A histidine on one of the helices of tropinone reductase I, from Pentapetalae, sits in the middle of the site we follow here. Its ring offers both hydrogen bonds and a flat surface to lean against. The binder is a nanobody, numbered sequentially along its chain. All structures and binding changes here are computed, and none is measured at the bench.

Target sequence: MAEAKINLGDRWSLKGLTALVTGGSRGIGHAIVEELARSGAVVHTCSRSQRDLHERLLEWESKGLKVTGSVCDLISRDEREKLMETVSSAFDGKLNILVSLAPY

Starting nanobody: QVQLVETGGGLVQAGGSLRLSCAASGNISSIKTMGWFRQAPGKQRELVAAILPDGSTNYADSVKGRFTISRDNTKGSVYLQMNSLKPEDTAVYYCAATVLLSRGIYRGYWGRGTQVTVSS

Structure prediction before any mutation:
């Protein structure tokens, strides 16, 4: 379930906020990652496909967007737990925005 | 933490060939996927080719069969051999790489670009 999408122009900045978008390499997840990052958030995302993730990370960097990612199979509880530990560590425990998309 | 520098761009006649090189410096062992993007004037940047750590490759449809990506993991270098060049291949070509920052966290890095101009 998506917790929030903030669709902002220059008036509504997410600068200084942190976000996790699960499943951000394709479809609506990809669009949400881009929108949050364009609004100034520091975004972390994940994909079960290393190829898809890495290609997206290169694309986002070419657009000047601050995005990091992890390979994660969201069906696996162990991998979801590791993802949350990674995100907590990366954001110094300060996750502001969570967009949790269903893993199909 | 990683810097990417492209070389090998220039002016070439249509039908000709050119080889681009990209040298990485810094924490080379953390480099994973490498690739090339290009941007023509007035157009969006597009992926040209990517090569994963396992050697598997991905190419844009417009360059398949004409361009070949390769890498030297010990030097942190990636290359783009461009054959049968066309005027529409004229663009700034950018080297790009994904880098492992820590504990399965990846981020993309991008070079400053090199100009390729294909004249008719």
């Amino acid at each position: 379930m998506a917790e929030a999408k903030i669709n902002l122009g220059d008036r509504w900045s997410l600068k200084g906020l942190t976000a996790l978008v699960t499943g951000g390499s394709r479809g609506i997840g990809h669009a949400i990652v881009e929108e949050l990052a364009r609004s100034g958030a520091v975004v972390h995302t994940c994909s079960r496909s290393q190829r898809d993730l890495h290609e997206r990370l290169l694309e986002w960097e070419s657009k000047g967007l601050k995005v990091t990612g992890s390979v994660c199979d969201l069906i696996s509880r162990d991998e979801r737990e590791k993802l949350m530990e990674t995100v907590s560590s990366a954001f110094d425990g300060k996750l502001n925005i969570l967009v949790s998309l269903a893993p199909y | 933490q990683v810097q990417l520098v492209e070389t090998g761009g220039g002016l070439v006649q249509a039908g000709g060939s050119l080889r681009l090189s990209c040298a990485a410096s810094g924490n080379i062992s953390s480099i994973k996927t490498m690739g090339w993007f290009r941007q023509a004037p007035g157009k969006q940047r597009e992926l040209v080719a990517a090569i994963l750590p396992d050697g598997s490759t991905n190419y844009a449809d417009s360059v398949k069969g004409r361009f070949t990506i390769s890498r030297d993991n010990t030097k942190g270098s990636v290359y783009l051999q461009m054959n049968s060049l066309k005027p529409e291949d004229t663009a700034v070509y950018y080297c790009a790489a994904t880098v492992l920052l820590s504990r399965g966290i990846y981020r993309g890095y991008w070079g400053r670009g090199t100009q390729v101009t294909v004249s008719s």

That histidine is the target's H54, initially contacted by the nanobody's K32, T33, T98 and Y106. The same helix presents Q50, R51, E55, L57, L58 and E61. Beside it runs a strand containing T68, G69, S70 and V71, with another helix carrying E85, T86, S89 and A90 nearby. Each round mutates the template, meaning the best design so far, and is judged against it. Mutations are always in the nanobody.

In round 1, the predicted effect of N58Y/A97V on binding is negative. The nanobody's N58, in CDR2, hydrogen-bonds to the target's E55, whereas the bulkier tyrosine only grazes it. Position 97 in CDR3 stays at the fringe of the target's L58 either way, so the lost bond is the likelier cause.

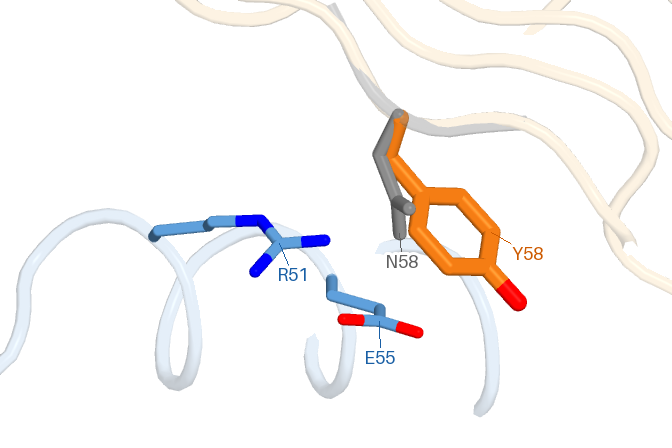
N58Y beside the target's R51 and E55, with the old side chain gray, the new one orange and target residues blue. Only one of the repeated predictions is pictured each time, with dashes for its possible hydrogen bonds; the text goes by what most predictions agree on, which may be fewer bonds.

The A96Y/Y106Q variant of round 2 is predicted to bind far less avidly than the template. In CDR3, A96 rests against the target's L58, while Y106 leans on H54 and pairs its backbone with G69. The variant cannot be placed reliably, so we can only speculate that tyrosine crowds a spot suited to alanine, or that glutamine poorly replaces the ring.

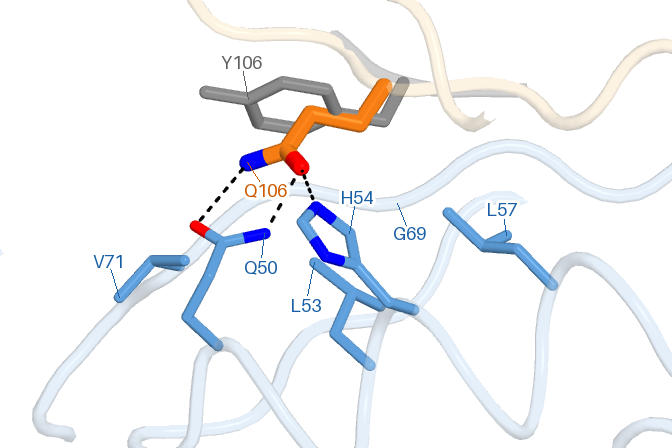
Y106Q with the target's H54, L57 and G69.

When it comes to L52Y/I105L in round 3, predicted binding gets better. In CDR2, Y52 keeps leucine's contact with the target's R51 and adds hydrogen bonds to R51 and E55, as suits a hydroxyl near charged groups. In CDR3, L105 still covers the target's T68 and T86 but trades H44 for A90. Either change could be responsible, and both enter the template.

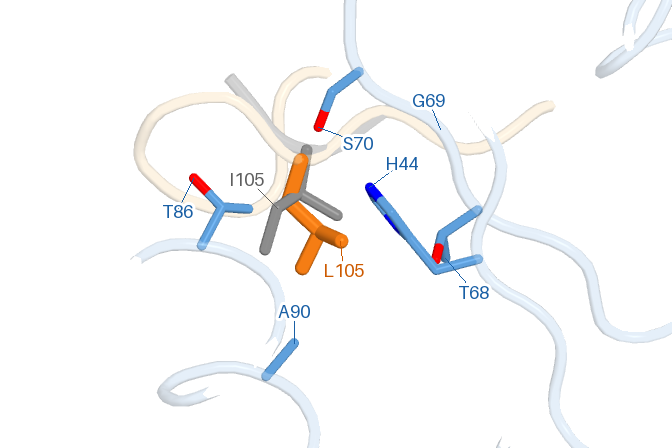
I105L among the target's H44, T68, T86 and A90.

In round 4, the K32R/R107G variant's predicted affinity sinks below the template's. R32 in CDR1 makes fuller contact with the target's H54, but glycine at 107 in CDR3 gives up a salt bridge to E61 and contact with T68. The framework's W110 also loses its hold on the target's L58. These losses plausibly outweigh the gain.

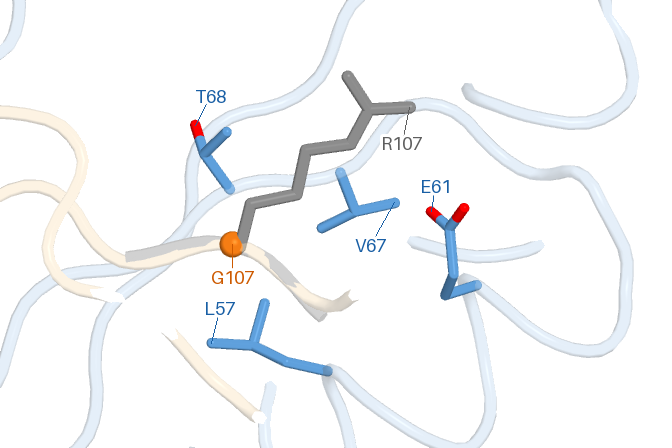
R107G with the target's L57, E61 and T68.

Round 5 assesses T98I/R103L, and the modelled binder underperforms the template. In CDR3, I98 reaches the target's L57 as well as H54 and L58, but cannot keep threonine's hydrogen bond to H54. L103 settles against the target's S89 and A90, surrendering a salt bridge to E85 and a backbone hydrogen bond to T86. The nanobody's G104 and R107 lose their bonds to S70 and E61 too, so the added greasy contact apparently costs too much polar pairing.

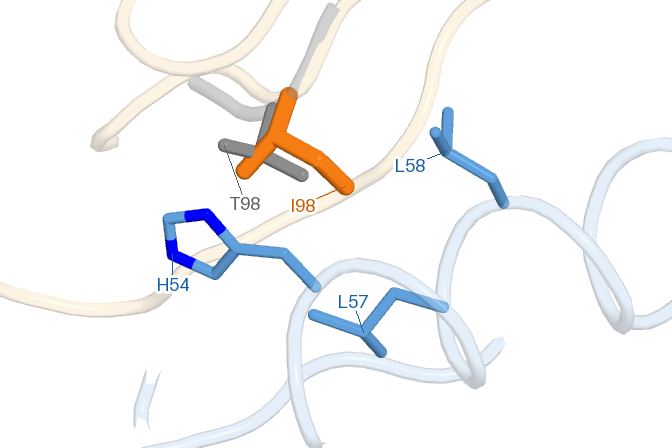
T98I against the target's H54, L57 and L58.

If round 6's L105I/R107N is tested, it is expected to come out far behind the template. I105 returns to its starting contacts, touching the target's H44 instead of A90. N107 still meets T68, but is too short and lacks the charge to bridge to E61. That loss recurs from round 4, which suggests the bridge matters, though undoing the leucine may contribute.

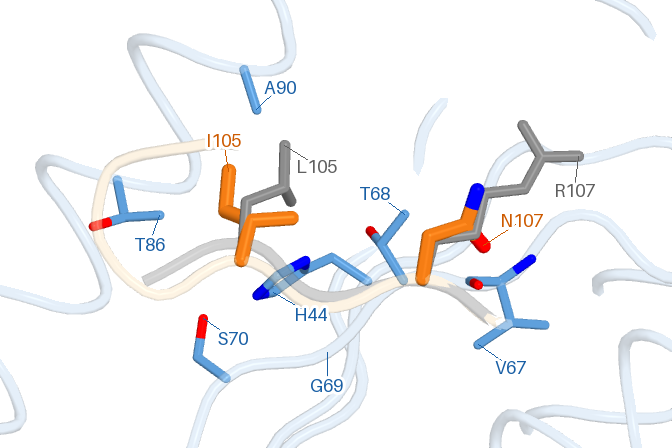
L105I/R107N with the target's H44, T68, T86 and A90.

In round 7, the computed effect of T33G/Y52W on binding is strongly negative. T33 in CDR1 both hydrogen-bonds to the target's H54 and nestles against it, and glycine leaves it almost untouched. W52 spreads over Q50, R51 and H54 but lacks tyrosine's bonds to R51 and E55. Broader coverage seems a poor substitute for these specific interactions.

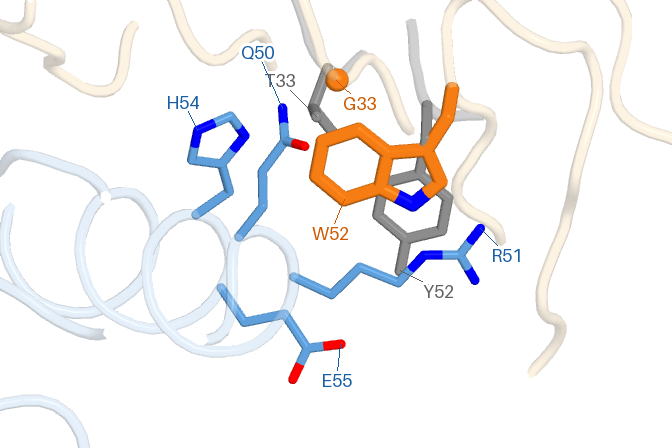
T33G/Y52W with the target's Q50, R51, H54 and E55.

The T33A/T98D variant of round 8 is expected to bind far less avidly than the template. Both threonines hydrogen-bond to the target's H54, and replacing them yields no trustworthy complex. Alanine has no hydroxyl, and aspartate would put a charge beside the target's nonpolar L58, so either could be at fault.

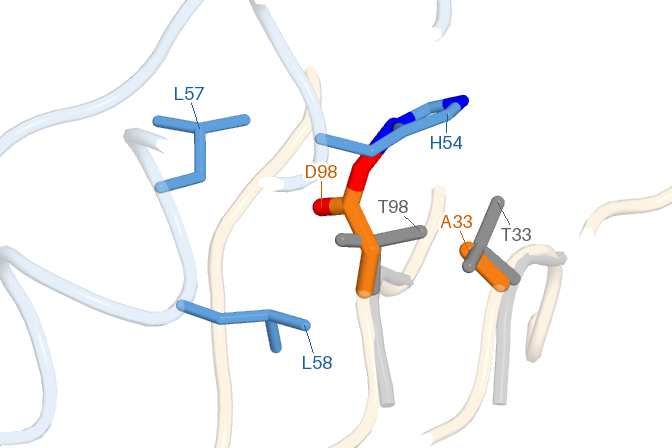
T33A/T98D with the target's H54, L57 and L58.

With P53F/T98H in round 9, predicted binding gets much worse. P53 in CDR2 only brushes the target's Q50, while T98 fits against H54 and L58. The variant's placement is too uncertain to show new contacts. Histidine may be too large for that space, or losing proline may reshape CDR2.

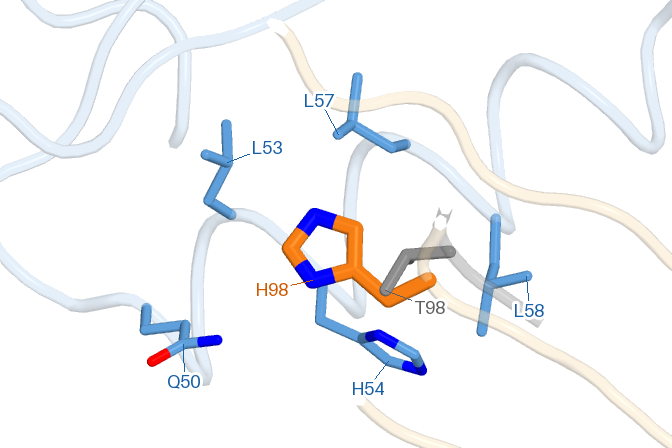
T98H near the target's H54, L57 and L58.

In round 10, the T33A/Y109P variant's computed affinity falls far below the template's. Again no dependable binding arrangement emerges. Alanine removes T33's bond to the target's H54. Y109 in CDR3 merely skirts the target's L58 and E61, but proline could distort the loop, so T33A cannot take all the blame.

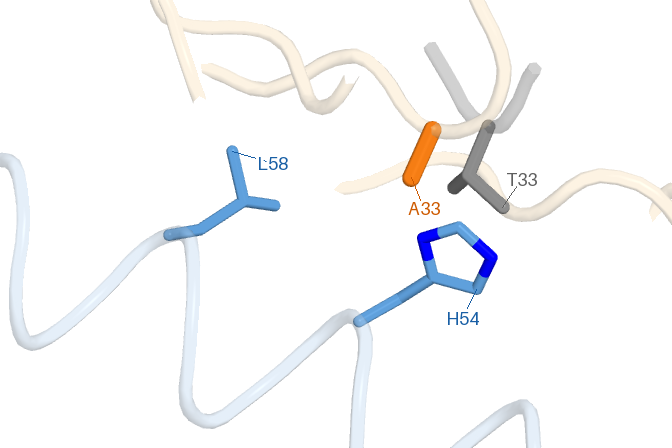
T33A beside the target's H54 and L58.

Round 11 assesses T98V/Y106R, and the binder is predicted to outperform the template. Valine, nearly threonine's shape, keeps contact with the target's H54 and L58 without the hydrogen bond. R106 preserves the backbone pairing with G69, touches V71 and hydrogen-bonds to Q50 and H54, perhaps taking over the polar role of T98. The nanobody's P53 also gains contact with Q50, and L105 with H44, although G104 loses its bond to S70. The pair is carried into the template.

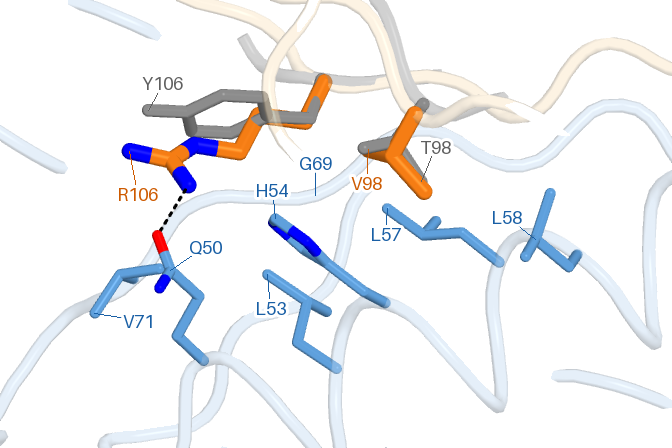
T98V/Y106R with the target's Q50, H54, L58, G69 and V71.

If round 12's L105S/R106I is tested, it is expected to come out level with the template, which stays as it is. S105 retains only the target's T68 from leucine's patch. I106 drops the bonds to Q50 and H54, but keeps the G69 backbone pairing and lies against L53 and L57. That hydrophobic contact may compensate, and leucine at 105 is evidently dispensable in this combination.

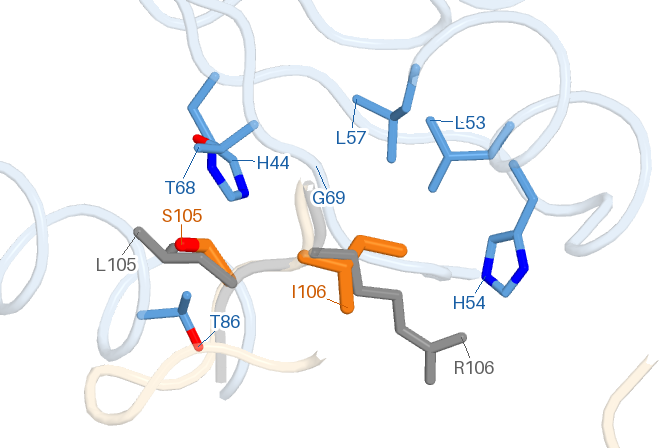
L105S/R106I with the target's L53, L57, T68 and G69.

In round 13, the modelled effect of Y52Q/R106S on binding is negative. Y52, which by now simply rests on the target's R51, gives way to a glutamine bonded to Q50. S106 keeps only the backbone pairing with G69. Unlike isoleucine, serine offers nothing in place of arginine's contacts, which may explain the decline along with the loss at R51.

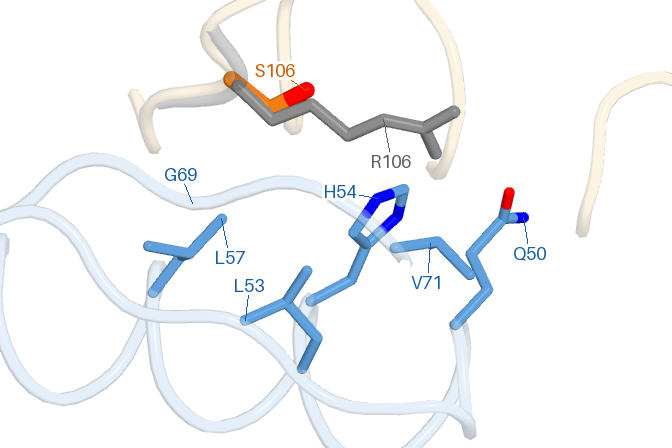
R106S with the target's Q50, H54, G69 and V71.

The G104D/Y109K variant of round 14 is predicted to bind more avidly than the template. G104 in CDR3 hardly engages the target, whereas D104 sits against S70, bonds to it through its own backbone and hydrogen-bonds to the backbone of V71. Aspartate is a good acceptor for the exposed edge of a strand. K109 stays as peripheral as tyrosine, so D104 is the more plausible contributor, though it is not tested alone. Both join the template.

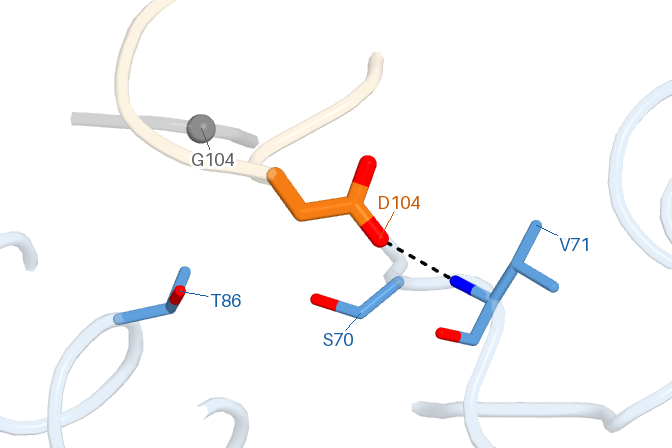
G104D beside the target's S70, V71 and T86.

When it comes to T33P/R106Y in round 15, computed binding gets much worse. P33 still touches the target's H54 but cannot hydrogen-bond to it. Y106 keeps the G69 pairing while losing arginine's bonds to Q50 and H54, and R103 shifts from T86 and S89 to E85. Tyrosine served at 106 in earlier templates, when T33 and T98 both bonded to H54, so the trouble may be that the histidine now lacks any such partner.

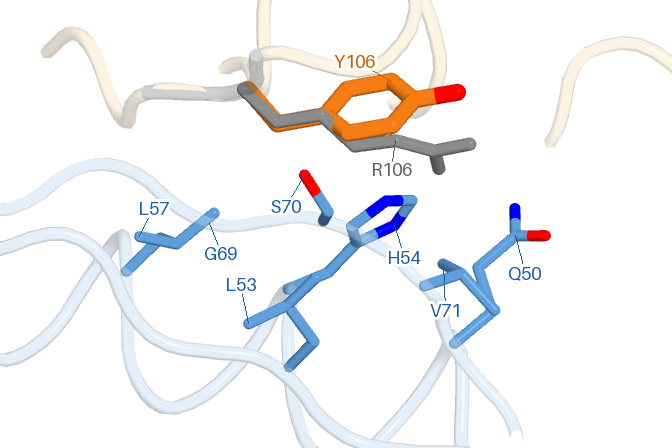
R106Y with the target's Q50, H54, G69 and V71.

In round 16, the S56R/G108Y variant's predicted affinity sinks far below the template's. S56 in CDR2 hydrogen-bonds to the target's R51, and G108 in CDR3 lies just off L57, L58 and E61. The variant finds no convincing position. Arginine would face a like charge, and tyrosine may not fit where glycine does, but both explanations are conjecture.

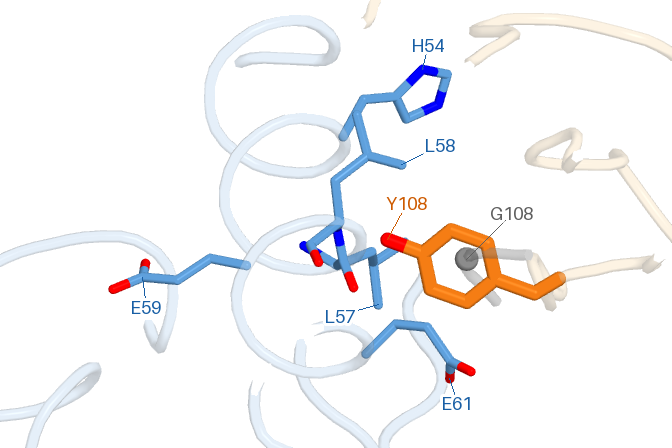
G108Y near the target's L57, L58 and E61.

The best design overall is the round 14 template, carrying L52Y/T98V/G104D/I105L/Y106R/Y109K. It is predicted to bind far better than the start, with a confidently modelled interface.

Final nanobody: QVQLVETGGGLVQAGGSLRLSCAASGNISSIKTMGWFRQAPGKQRELVAAIYPDGSTNYADSVKGRFTISRDNTKGSVYLQMNSLKPEDTAVYYCAAVVLLSRDLRRGKWGRGTQVTVSS

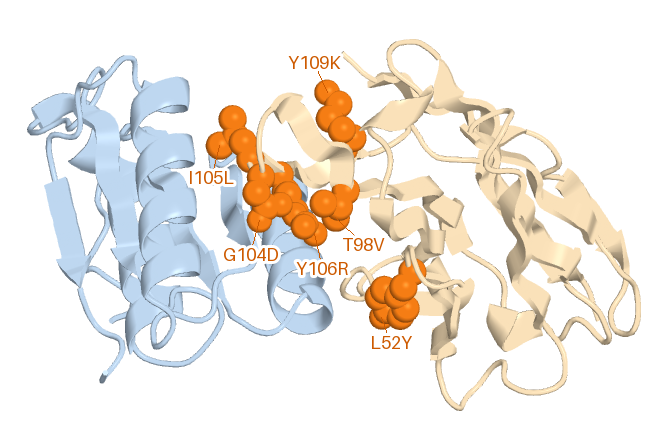
The whole final complex, with the target pale blue, the nanobody pale orange and side chains that differ from the start as orange spheres.

Since mutations always come in pairs, preferences at single positions are inferences. The predictions favor a binder that gives the target's H54 hydrogen-bonding partners, here T33 and R106, and meets its L58 with compact A96 and V98, flanked by the framework's F37 and W110. At the target's R51 they favor tyrosine at 52 and serine at 56, and at its E55, keeping asparagine at 58. Opposite the target's E61, they favor the long, positive R107.

Along the target's strand, the favored arrangement pairs the backbone of 106 with G69 and sets D104 against S70 and V71. The side chain at 106 can be an arginine reaching Q50 and H54 or, with S105, an isoleucine covering L53 and L57. L105 and R103 extend the interface to the helix bearing T86, though 105 has some latitude. The predictions discourage replacing T33, stripping the charge from 107, putting anything larger than valine or charged at 98, adding bulk at 53, 96 or 108, placing arginine at 56, and introducing proline at 109.